# Side-chain swaps in a minibinder against an archaeal glycine cleavage system H protein

The starting design is a helical, 80-residue minibinder that lies across the strands and loops on one face of its target, an archaeal glycine cleavage system H protein. All structures and outcomes here are computed; none has been measured.

Target: MVSIGDFTFPEDRSYSRDHIWVKVEEKDARTAVMGIDGMGYAIAGKISIIRVKKGGKPTAKGKTFGTMESGKGVVPLKSPLSGVITDVNPLMEEKKFDVMVNDPFEHWLVKIQYDDPSELDDLIKGAGEITKWAKIELAKMKK

Starting binder: LRRRLTAEDRRRLRRIERRLRRLRRQVERDDLRPEFEEELDEIFDLLDKARRRNEAGYLDFIEDLVEDEEAEVRRRLRAR

In silico complex, binder last:
Amino acid sequence: MVSIGDFTFPEDRSYSRDHIWVKVEEKDARTAVMGIDGMGYAIAGKISIIRVKKGGKPTAKGKTFGTMESGKGVVPLKSPLSGVITDVNPLMEEKKFDVMVNDPFEHWLVKIQYDDPSELDDLIKGAGEITKWAKIELAKMKK
Amino acid sequence: LRRRLTAEDRRRLRRIERRLRRLRRQVERDDLRPEFEEELDEIFDLLDKARRRNEAGYLDFIEDLVEDEEAEVRRRLRAR
Repeated sequence: MVSIGDFTFPEDRSYSRDHIWVKVEEKDARTAVMGIDGMGYAIAGKISIIRVKKGGKPTAKGKTFGTMESGKGVVPLKSPLSGVITDVNPLMEEKKFDVMVNDPFEHWLVKIQYDDPSELDDLIKGAGEITKWAKIELAKMKK
Repeated sequence: LRRRLTAEDRRRLRRIERRLRRLRRQVERDDLRPEFEEELDEIFDLLDKARRRNEAGYLDFIEDLVEDEEAEVRRRLRAR
């Protein structure tokens, strides 16, 4: 567990620079679970809606698979992985966004069957890399 | 975080809208309306929301959704 300011980052998963956490579910099947880290939610502000592509839809590394809407604006959700979105968290359809924001590492957004395992190598993983990245991100929030 | 629509963004939205209207006409012409109507309506609603809120943050997502539906329509027509 990495702690930077008031934010925590579990070490059991990887992070994109756009605050998408990725936890591999089954390596052989190439499945992973993706969500937003707590700092990502804090940057966005008070969330009014989270919208993602439906199950069965494709995405690609760097492409937008959804949006977070708040009073501060609209934050695009950029996929760290190329593949097919297989599941969307039922809490999204139930519009329980505050539940998801309050426990960001328990409440994923989507599951993905990814095409290219090498894309996982570009993610931020391990205490040292997470700490380095999160300190920079915290400094951006304070300006 | 808030990013307002520039003149370039509004031109991009008009291009996306033309693609979406063309796709809707194709879906109607080729008897695919029941299979695509809901998804296309949702994309039009997002496009209108982007304009009403003056929000550039929606543009990439809207365009990607249009691309998905264009590809799916092509796939369905080839399967006939």

The binder's second helix sets Glu39 and Glu42 against the target's Lys54, Leu46 against its Arg51, and Lys49 and Arg53 against its Glu69. From the third helix, Phe61 rests on target Arg51, Lys53 and the stretch from Thr64 to Thr67, while acidic residues pair with nearby target lysines. The binder's N-terminus reaches the loop around target Lys72.

Each step alters the template, meaning the best design so far, and is compared with it. Swaps always refer to binder residues.

## Step 1: Leu1Val and Asp68Phe

There is reason to expect that Leu1Val with Asp68Phe makes binding much weaker. Leu1 packs on target Ala44, Lys72 and Val75, whereas the shorter valine makes only a backbone hydrogen bond to Lys72. Phe68 lies against target Lys57 and Pro58 but cannot keep the aspartate's salt bridge to Lys53. Either loss could be responsible, and the starting design remains the template.

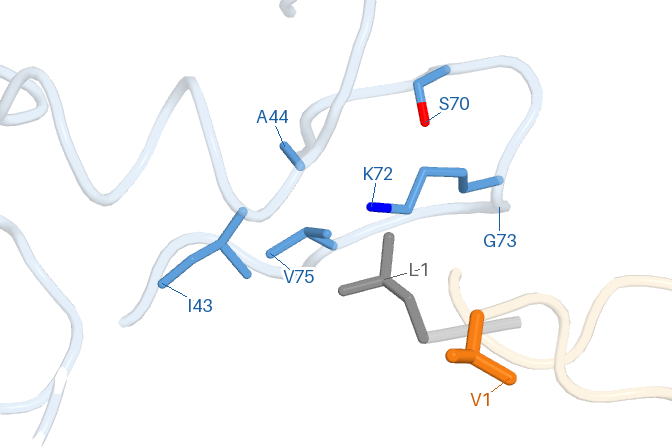
Leu1Val near target Ala44, Lys72 and Val75, with the old side chain gray, the new one orange and target residues blue. Only one of the repeated predictions is pictured each time, with dashes for its possible hydrogen bonds; the text follows the consensus of the predictions, so the two can differ.

## Step 2: Tyr58Phe and Glu67Asp

Tyr58Phe with Glu67Asp is a predicted improvement on the template. Losing the hydroxyl removes a hydrogen bond to target Glu69, but the ring now packs on that residue as well as Val74, and binder Lys49 also settles against Glu69. The shorter Asp67 gives up a salt bridge to target Lys63. Closer packing may outweigh the lost polar contacts, though neither swap is tested alone. Both are carried forward.

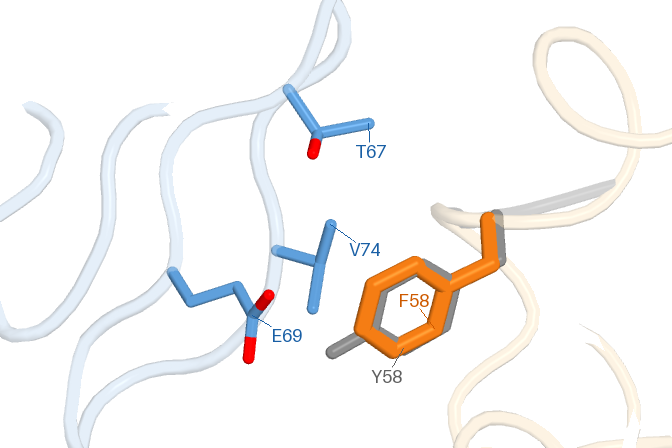
Tyr58Phe beside target Thr67, Glu69 and Val74.

## Step 3: Glu39Gln, Glu55Arg and Phe61Ile

The Glu39Gln, Glu55Arg and Phe61Ile variant is predicted to bind far less strongly than the template. The model cannot place it reliably, so we can only consider what is removed: the charge that pairs with target Lys54, a glutamate lying on Gly73 and Val74, and the ring spanning Arg51 to Lys53 and Thr64 to Thr67. Added positive charge probably also suits this lysine-rich face poorly.

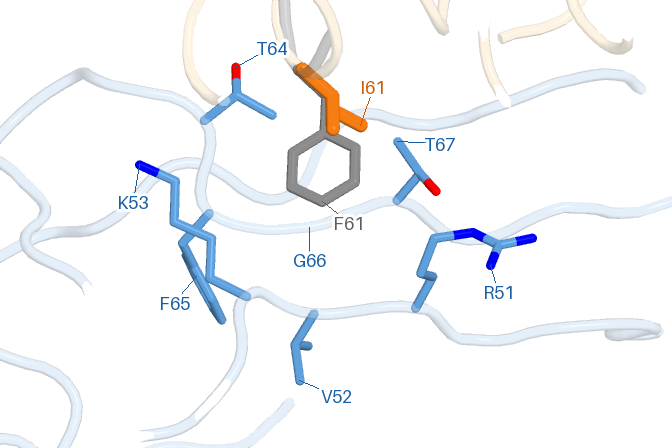
Phe61Ile, with the variant overlaid on the template's pose, by target Arg51 to Lys53 and Thr64 to Thr67.

## Step 4: Glu55Leu and Phe61Ser

With Glu55Leu and Phe61Ser, predicted binding weakens sharply. Leu55 keeps target Val74 but loses Gly73. Ser61 hydrogen-bonds to target Thr64 and leaves the rest of the ring's patch, plausibly because it is too small to cover it. The binder shifts, and its Leu46 comes off target Arg51.

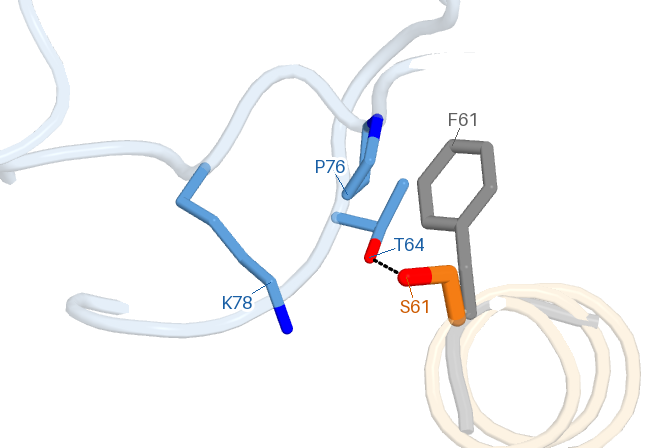
Phe61Ser near target Thr64, Pro76 and Lys78, with the old binder superposed on the new pose.

## Step 5: Leu1Phe, Phe58Val and Phe61Asn

The computation suggests that Leu1Phe, Phe58Val and Phe61Asn leave affinity much lower. No dependable docking emerges. Leu1 only grazes target Lys72 in this template, so the likelier cause is replacing both rings, one on target Glu69 and Val74 and the other over Gly66, with smaller side chains.

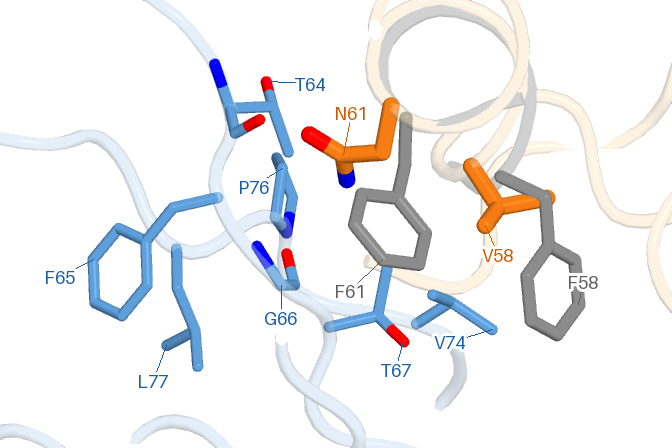
Phe61Asn and Phe58Val, overlaid on the template's pose, near target Thr64 to Thr67, Val74 and Pro76.

## Step 6: Glu39Leu, Glu55Asp and Phe61Tyr

In the Glu39Leu, Glu55Asp and Phe61Tyr variant, the binder's predicted hold is about unchanged. Leu39 still packs on target Lys54, without the salt bridge, and Asp55 hydrogen-bonds to the backbone of target Val74. Tyr61 covers most of the phenylalanine's patch, though not Val52 or Lys53, while binder Asp64 gains a salt bridge to that lysine. The site seems to accept a ring of the same shape. The template stays as it is.

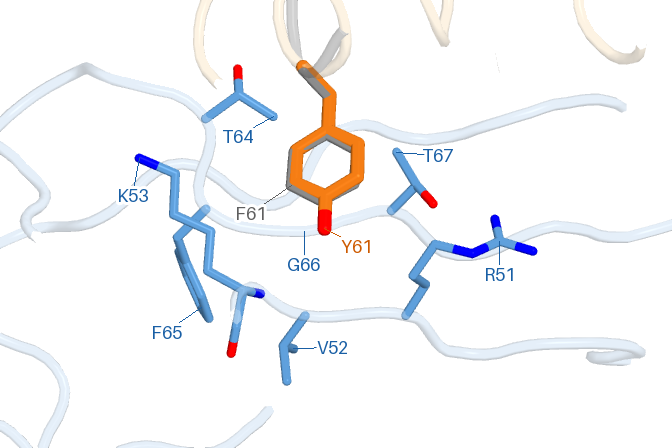
Phe61Tyr against target Arg51 to Lys53 and Thr64 to Thr67.

## Step 7: Arg2Asn and Leu65Arg

Arg2Asn with Leu65Arg is expected to make binding much weaker. Asn2 merely brushes target Lys72 and Gly73, without the backbone hydrogen bond Arg2 makes to Lys72. Leu65 packs on target Lys53, but an arginine there finds no stable partner, perhaps because the like charges repel. New salt bridges from binder Glu42 and Asp45 to target Arg51 apparently do not compensate.

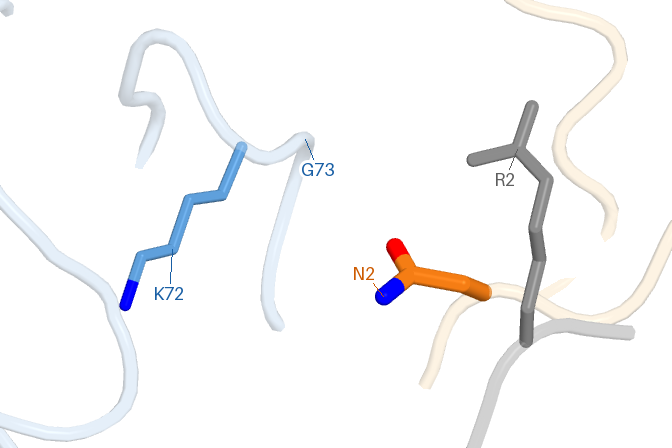
Arg2Asn beside target Lys72 and Gly73, with the old binder superposed on the new pose.

## Step 8: Asp64Glu, Ala71Gln and Glu72Phe

Asp64Glu, Ala71Gln and Glu72Phe together are a predicted improvement on the template. Asp64 hydrogen-bonds to the backbone of target Thr64; the longer glutamate instead forms a salt bridge with Lys53 and packs on Lys63. Positions 71 and 72 previously make no lasting contact. Now Gln71 just reaches target Pro58, and Phe72 lies on Lys57 and Pro58, whose methylene groups offer a ring some nonpolar surface. The new charge pair and the extended packing may both help, and all three swaps enter the template.

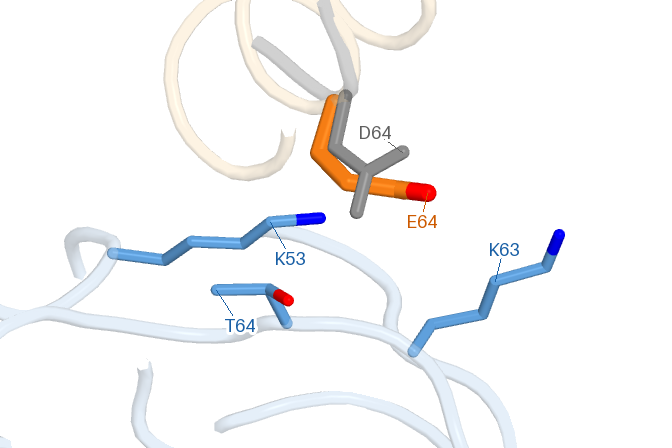
Asp64Glu among target Lys53, Lys63 and Thr64.

## Step 9: Glu42Asp, Phe61His and Asp68Leu

The Glu42Asp, Phe61His and Asp68Leu variant is predicted to bind far less strongly than the template. Its placement is uncertain. The swaps shorten the acid that reaches target Lys54, remove one that pairs with Lys53, and put a smaller, more polar ring over Gly66. Any of these could contribute.

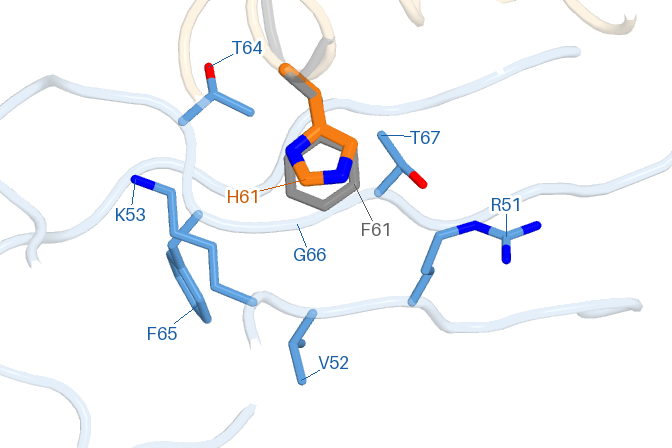
Phe61His, overlaid on the template's pose, by target Arg51 to Lys53 and Thr64 to Thr67.

## Step 10: Leu1Pro and Glu42Trp

With Leu1Pro and Glu42Trp, modelled binding weakens greatly. Pro1 loses the leucine's packing on target Ala44, Lys72 and Val75. Trp42 trades the salt bridge to target Lys54 for Arg51 to Lys53, Gly66 and Thr67, much of the surface that binder Phe61 occupies in the template. The binder shifts, so the tryptophan's broad contact seems to come at the expense of the existing fit.

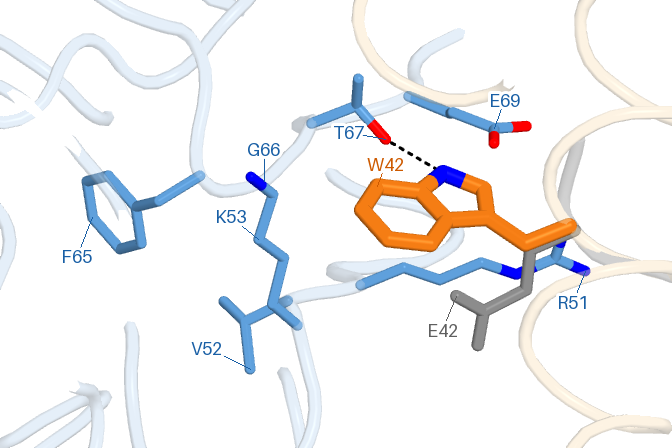
Glu42Trp by target Arg51 to Lys53, Gly66 and Thr67, with the old binder superposed on the new pose.

## Step 11: Glu42Trp and Phe72Leu

It would seem that Glu42Trp with Phe72Leu leaves predicted affinity much lower. Trp42 again abandons target Lys54, this time for Arg51 and Val52, and Leu72 loses Pro58 and hardly reaches Lys57. The binder moves, and its N-terminus lets go of target Lys72. Two displaced poses cast suspicion on the tryptophan, although each involves another swap.

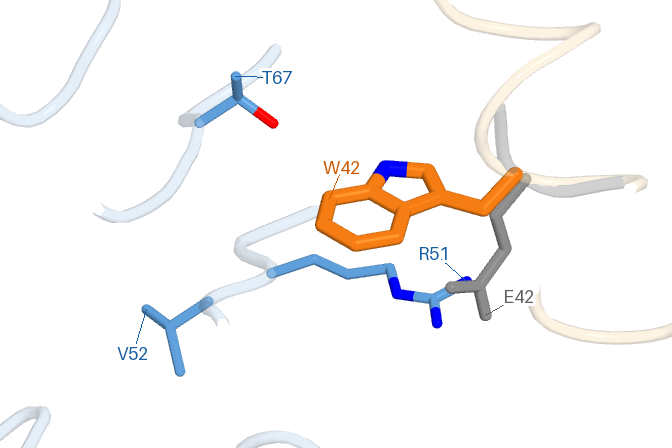
Glu42Trp near target Arg51, Val52 and Thr67, with the old binder superposed on the new pose.

## Step 12: Leu46Arg and Leu65Phe

In the Leu46Arg and Leu65Phe variant, the predicted hold on the target is far weaker. The model settles on no trustworthy arrangement. Leu46 packs on target Arg51, so an arginine there would presumably face its own charge. Leu65 only skims target Lys53, and the effect of enlarging it is unclear.

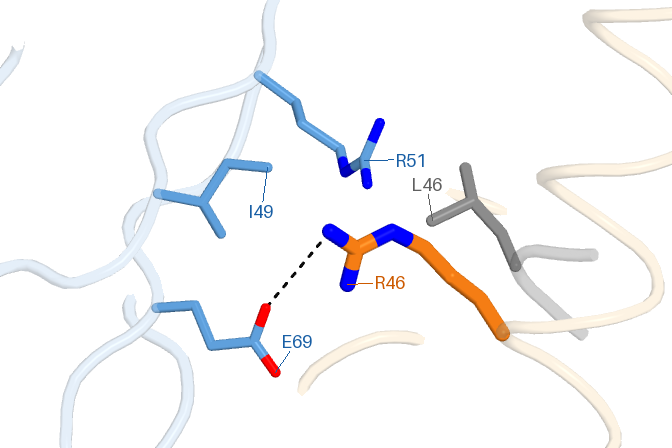
Leu46Arg near target Ile49, Arg51 and Glu69.

## Step 13: Phe61Trp, Glu69Ile and Phe72Tyr

There is reason to expect that Phe61Trp, Glu69Ile and Phe72Tyr make binding much weaker. Trp61 retains the phenylalanine's contacts and adds target Lys53, so lost coverage there is no explanation. Ile69, however, forfeits the salt bridge to target Lys57, Tyr72 keeps Lys57 but loses Pro58, and binder Glu39 leaves target Lys54. These peripheral losses may be the cause, though the larger ring cannot be excluded.

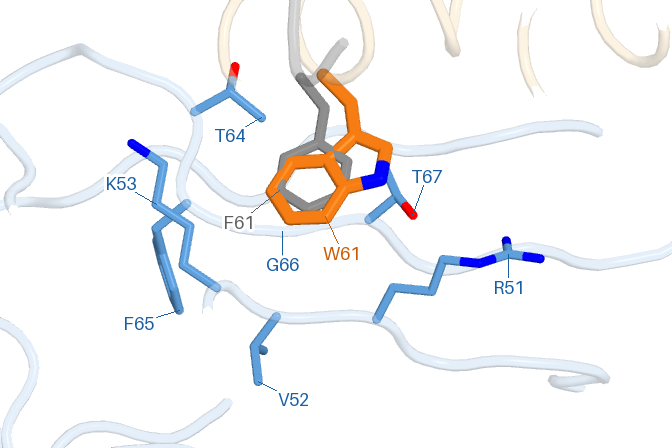
Phe61Trp against target Arg51 to Lys53 and Thr64 to Thr67.

## Step 14: Lys49Pro and Phe61Lys

Lys49Pro with Phe61Lys is predicted to be a large regression from the template. No convincing complex forms in the model. Proline removes the salt bridge to target Glu69 and probably disturbs the second helix, while lysine replaces a flat ring with a flexible positive charge next to target Arg51.

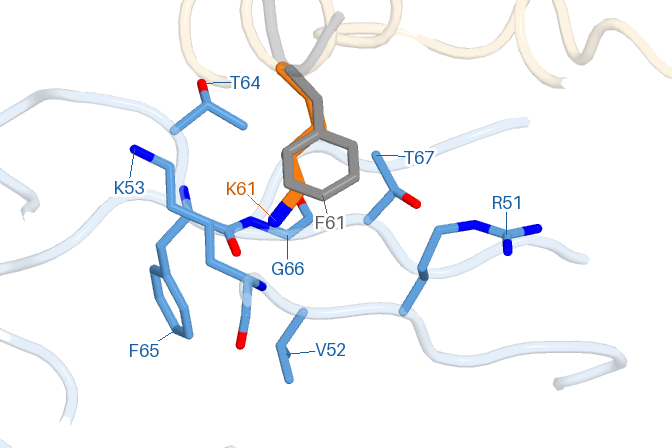
Phe61Lys, overlaid on the template's pose, by target Arg51 to Lys53 and Thr64 to Thr67.

## Step 15: Phe61Ile and Gln71Ile

The Phe61Ile and Gln71Ile variant seems, in the prediction, to bind far less strongly than the template. The binder shifts, carrying Ile61 off the ring's patch to target Val74 and Pro76, and Ile71 loses a faint contact with Pro58. Since Gln71 contributes so little contact, position 61 is the likelier cause: a branched side chain may not lie over Gly66 as a ring does.

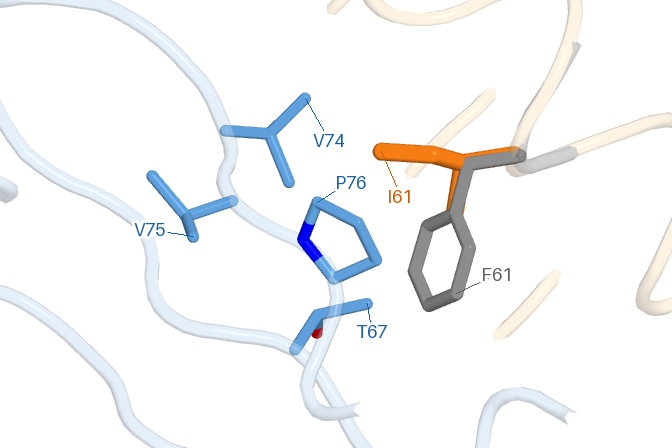
Phe61Ile near target Thr67, Val74 and Pro76, with the old binder superposed on the new pose.

## Step 16: Leu46Ala and Phe58Arg

With Leu46Ala and Phe58Arg, predicted binding weakens markedly. Ala46 no longer reaches target Arg51. Arg58 keeps the packing on target Glu69 and Val74 and adds a salt bridge to Glu69, but it sits close to the positive Arg51, and binder Arg53 loses its own bridge to Glu69. The new charge pair thus appears only to replace an old one.

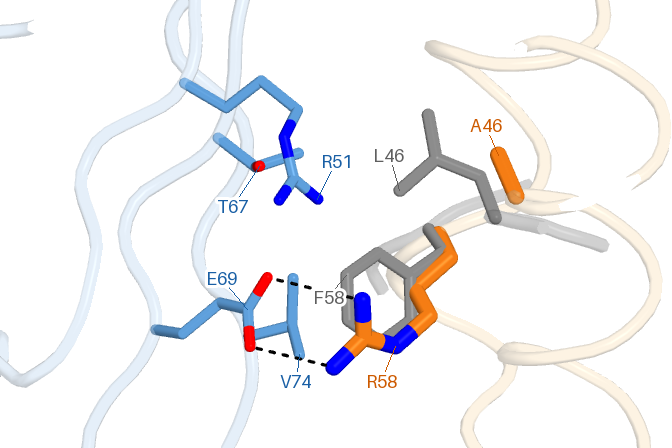
Phe58Arg and Leu46Ala around target Arg51, Thr67, Glu69 and Val74.

## Step 17: Arg2Lys, Glu42Ile and Phe61Leu

It would seem that Arg2Lys, Glu42Ile and Phe61Leu leave computed affinity much lower. Lys2 loses the backbone hydrogen bond to target Lys72, and Ile42 exchanges the Lys54 salt bridge for a glancing contact with Arg51. Leu61 ends up on target Pro76, away from the ring's patch, again suggesting that hydrophobicity alone is insufficient there.

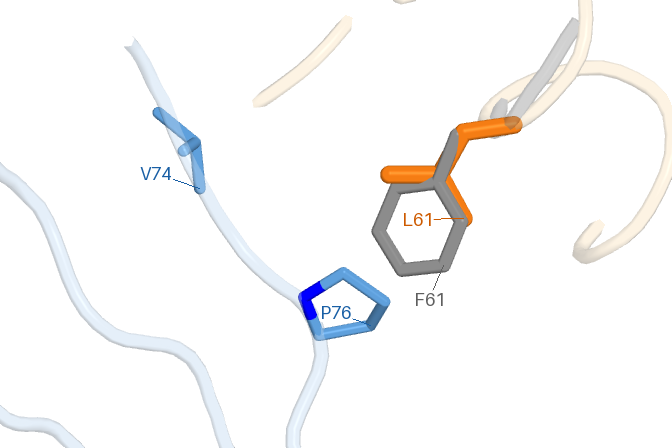
Phe61Leu near target Val74 and Pro76, with the old binder superposed on the new pose.

## The resulting design

The best design overall is the template from step 8, carrying Tyr58Phe, Asp64Glu, Glu67Asp, Ala71Gln and Glu72Phe. It is predicted to bind far better than the starting design, with a confidently modelled interface.

Final binder: LRRRLTAEDRRRLRRIERRLRRLRRQVERDDLRPEFEEELDEIFDLLDKARRRNEAGFLDFIEELVDDEEQFVRRRLRAR

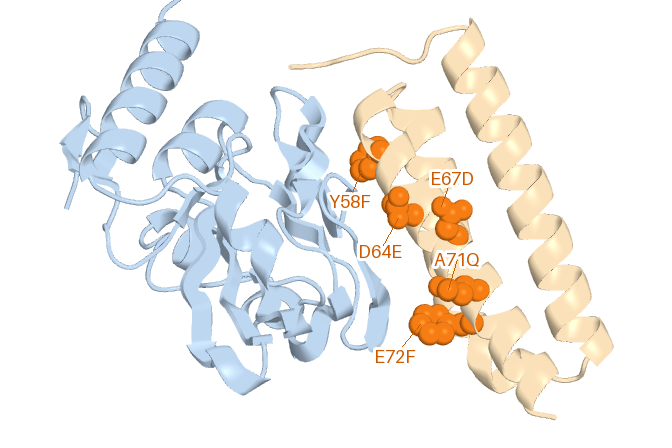
The whole final complex, with the target pale blue, the binder pale orange and side chains that differ from the start as orange spheres.

## What this target wants from a binder

Every step combines swaps, so preferences at single positions are inferences. The predictions favor a flat, six-membered ring at binder position 61, lying over target Gly66 between Arg51 and Thr64. Phenylalanine serves and tyrosine appears tolerated, while every variant with another residue there scores far worse. Around it, they favor phenylalanine at 58 on target Glu69 and Val74, phenylalanine at 72 on Lys57 and Pro58, and leucine at 46 on Arg51.

They also favor acids facing the target's lysines: binder Glu42 for Lys54, Glu64 and Asp68 for Lys53, and Glu69 for Lys57. The salt bridges from binder positions 39 and 67 look more dispensable. Binder Lys49 and Arg53 supply positive charge opposite target Glu69, and Leu1 and Arg2 hold the N-terminus against the Lys72 loop.

The predictions argue against new positive charge near target Arg51 or Lys53, tryptophan at binder position 42, proline within the second helix, and small, aliphatic or charged replacements for the ring at 61.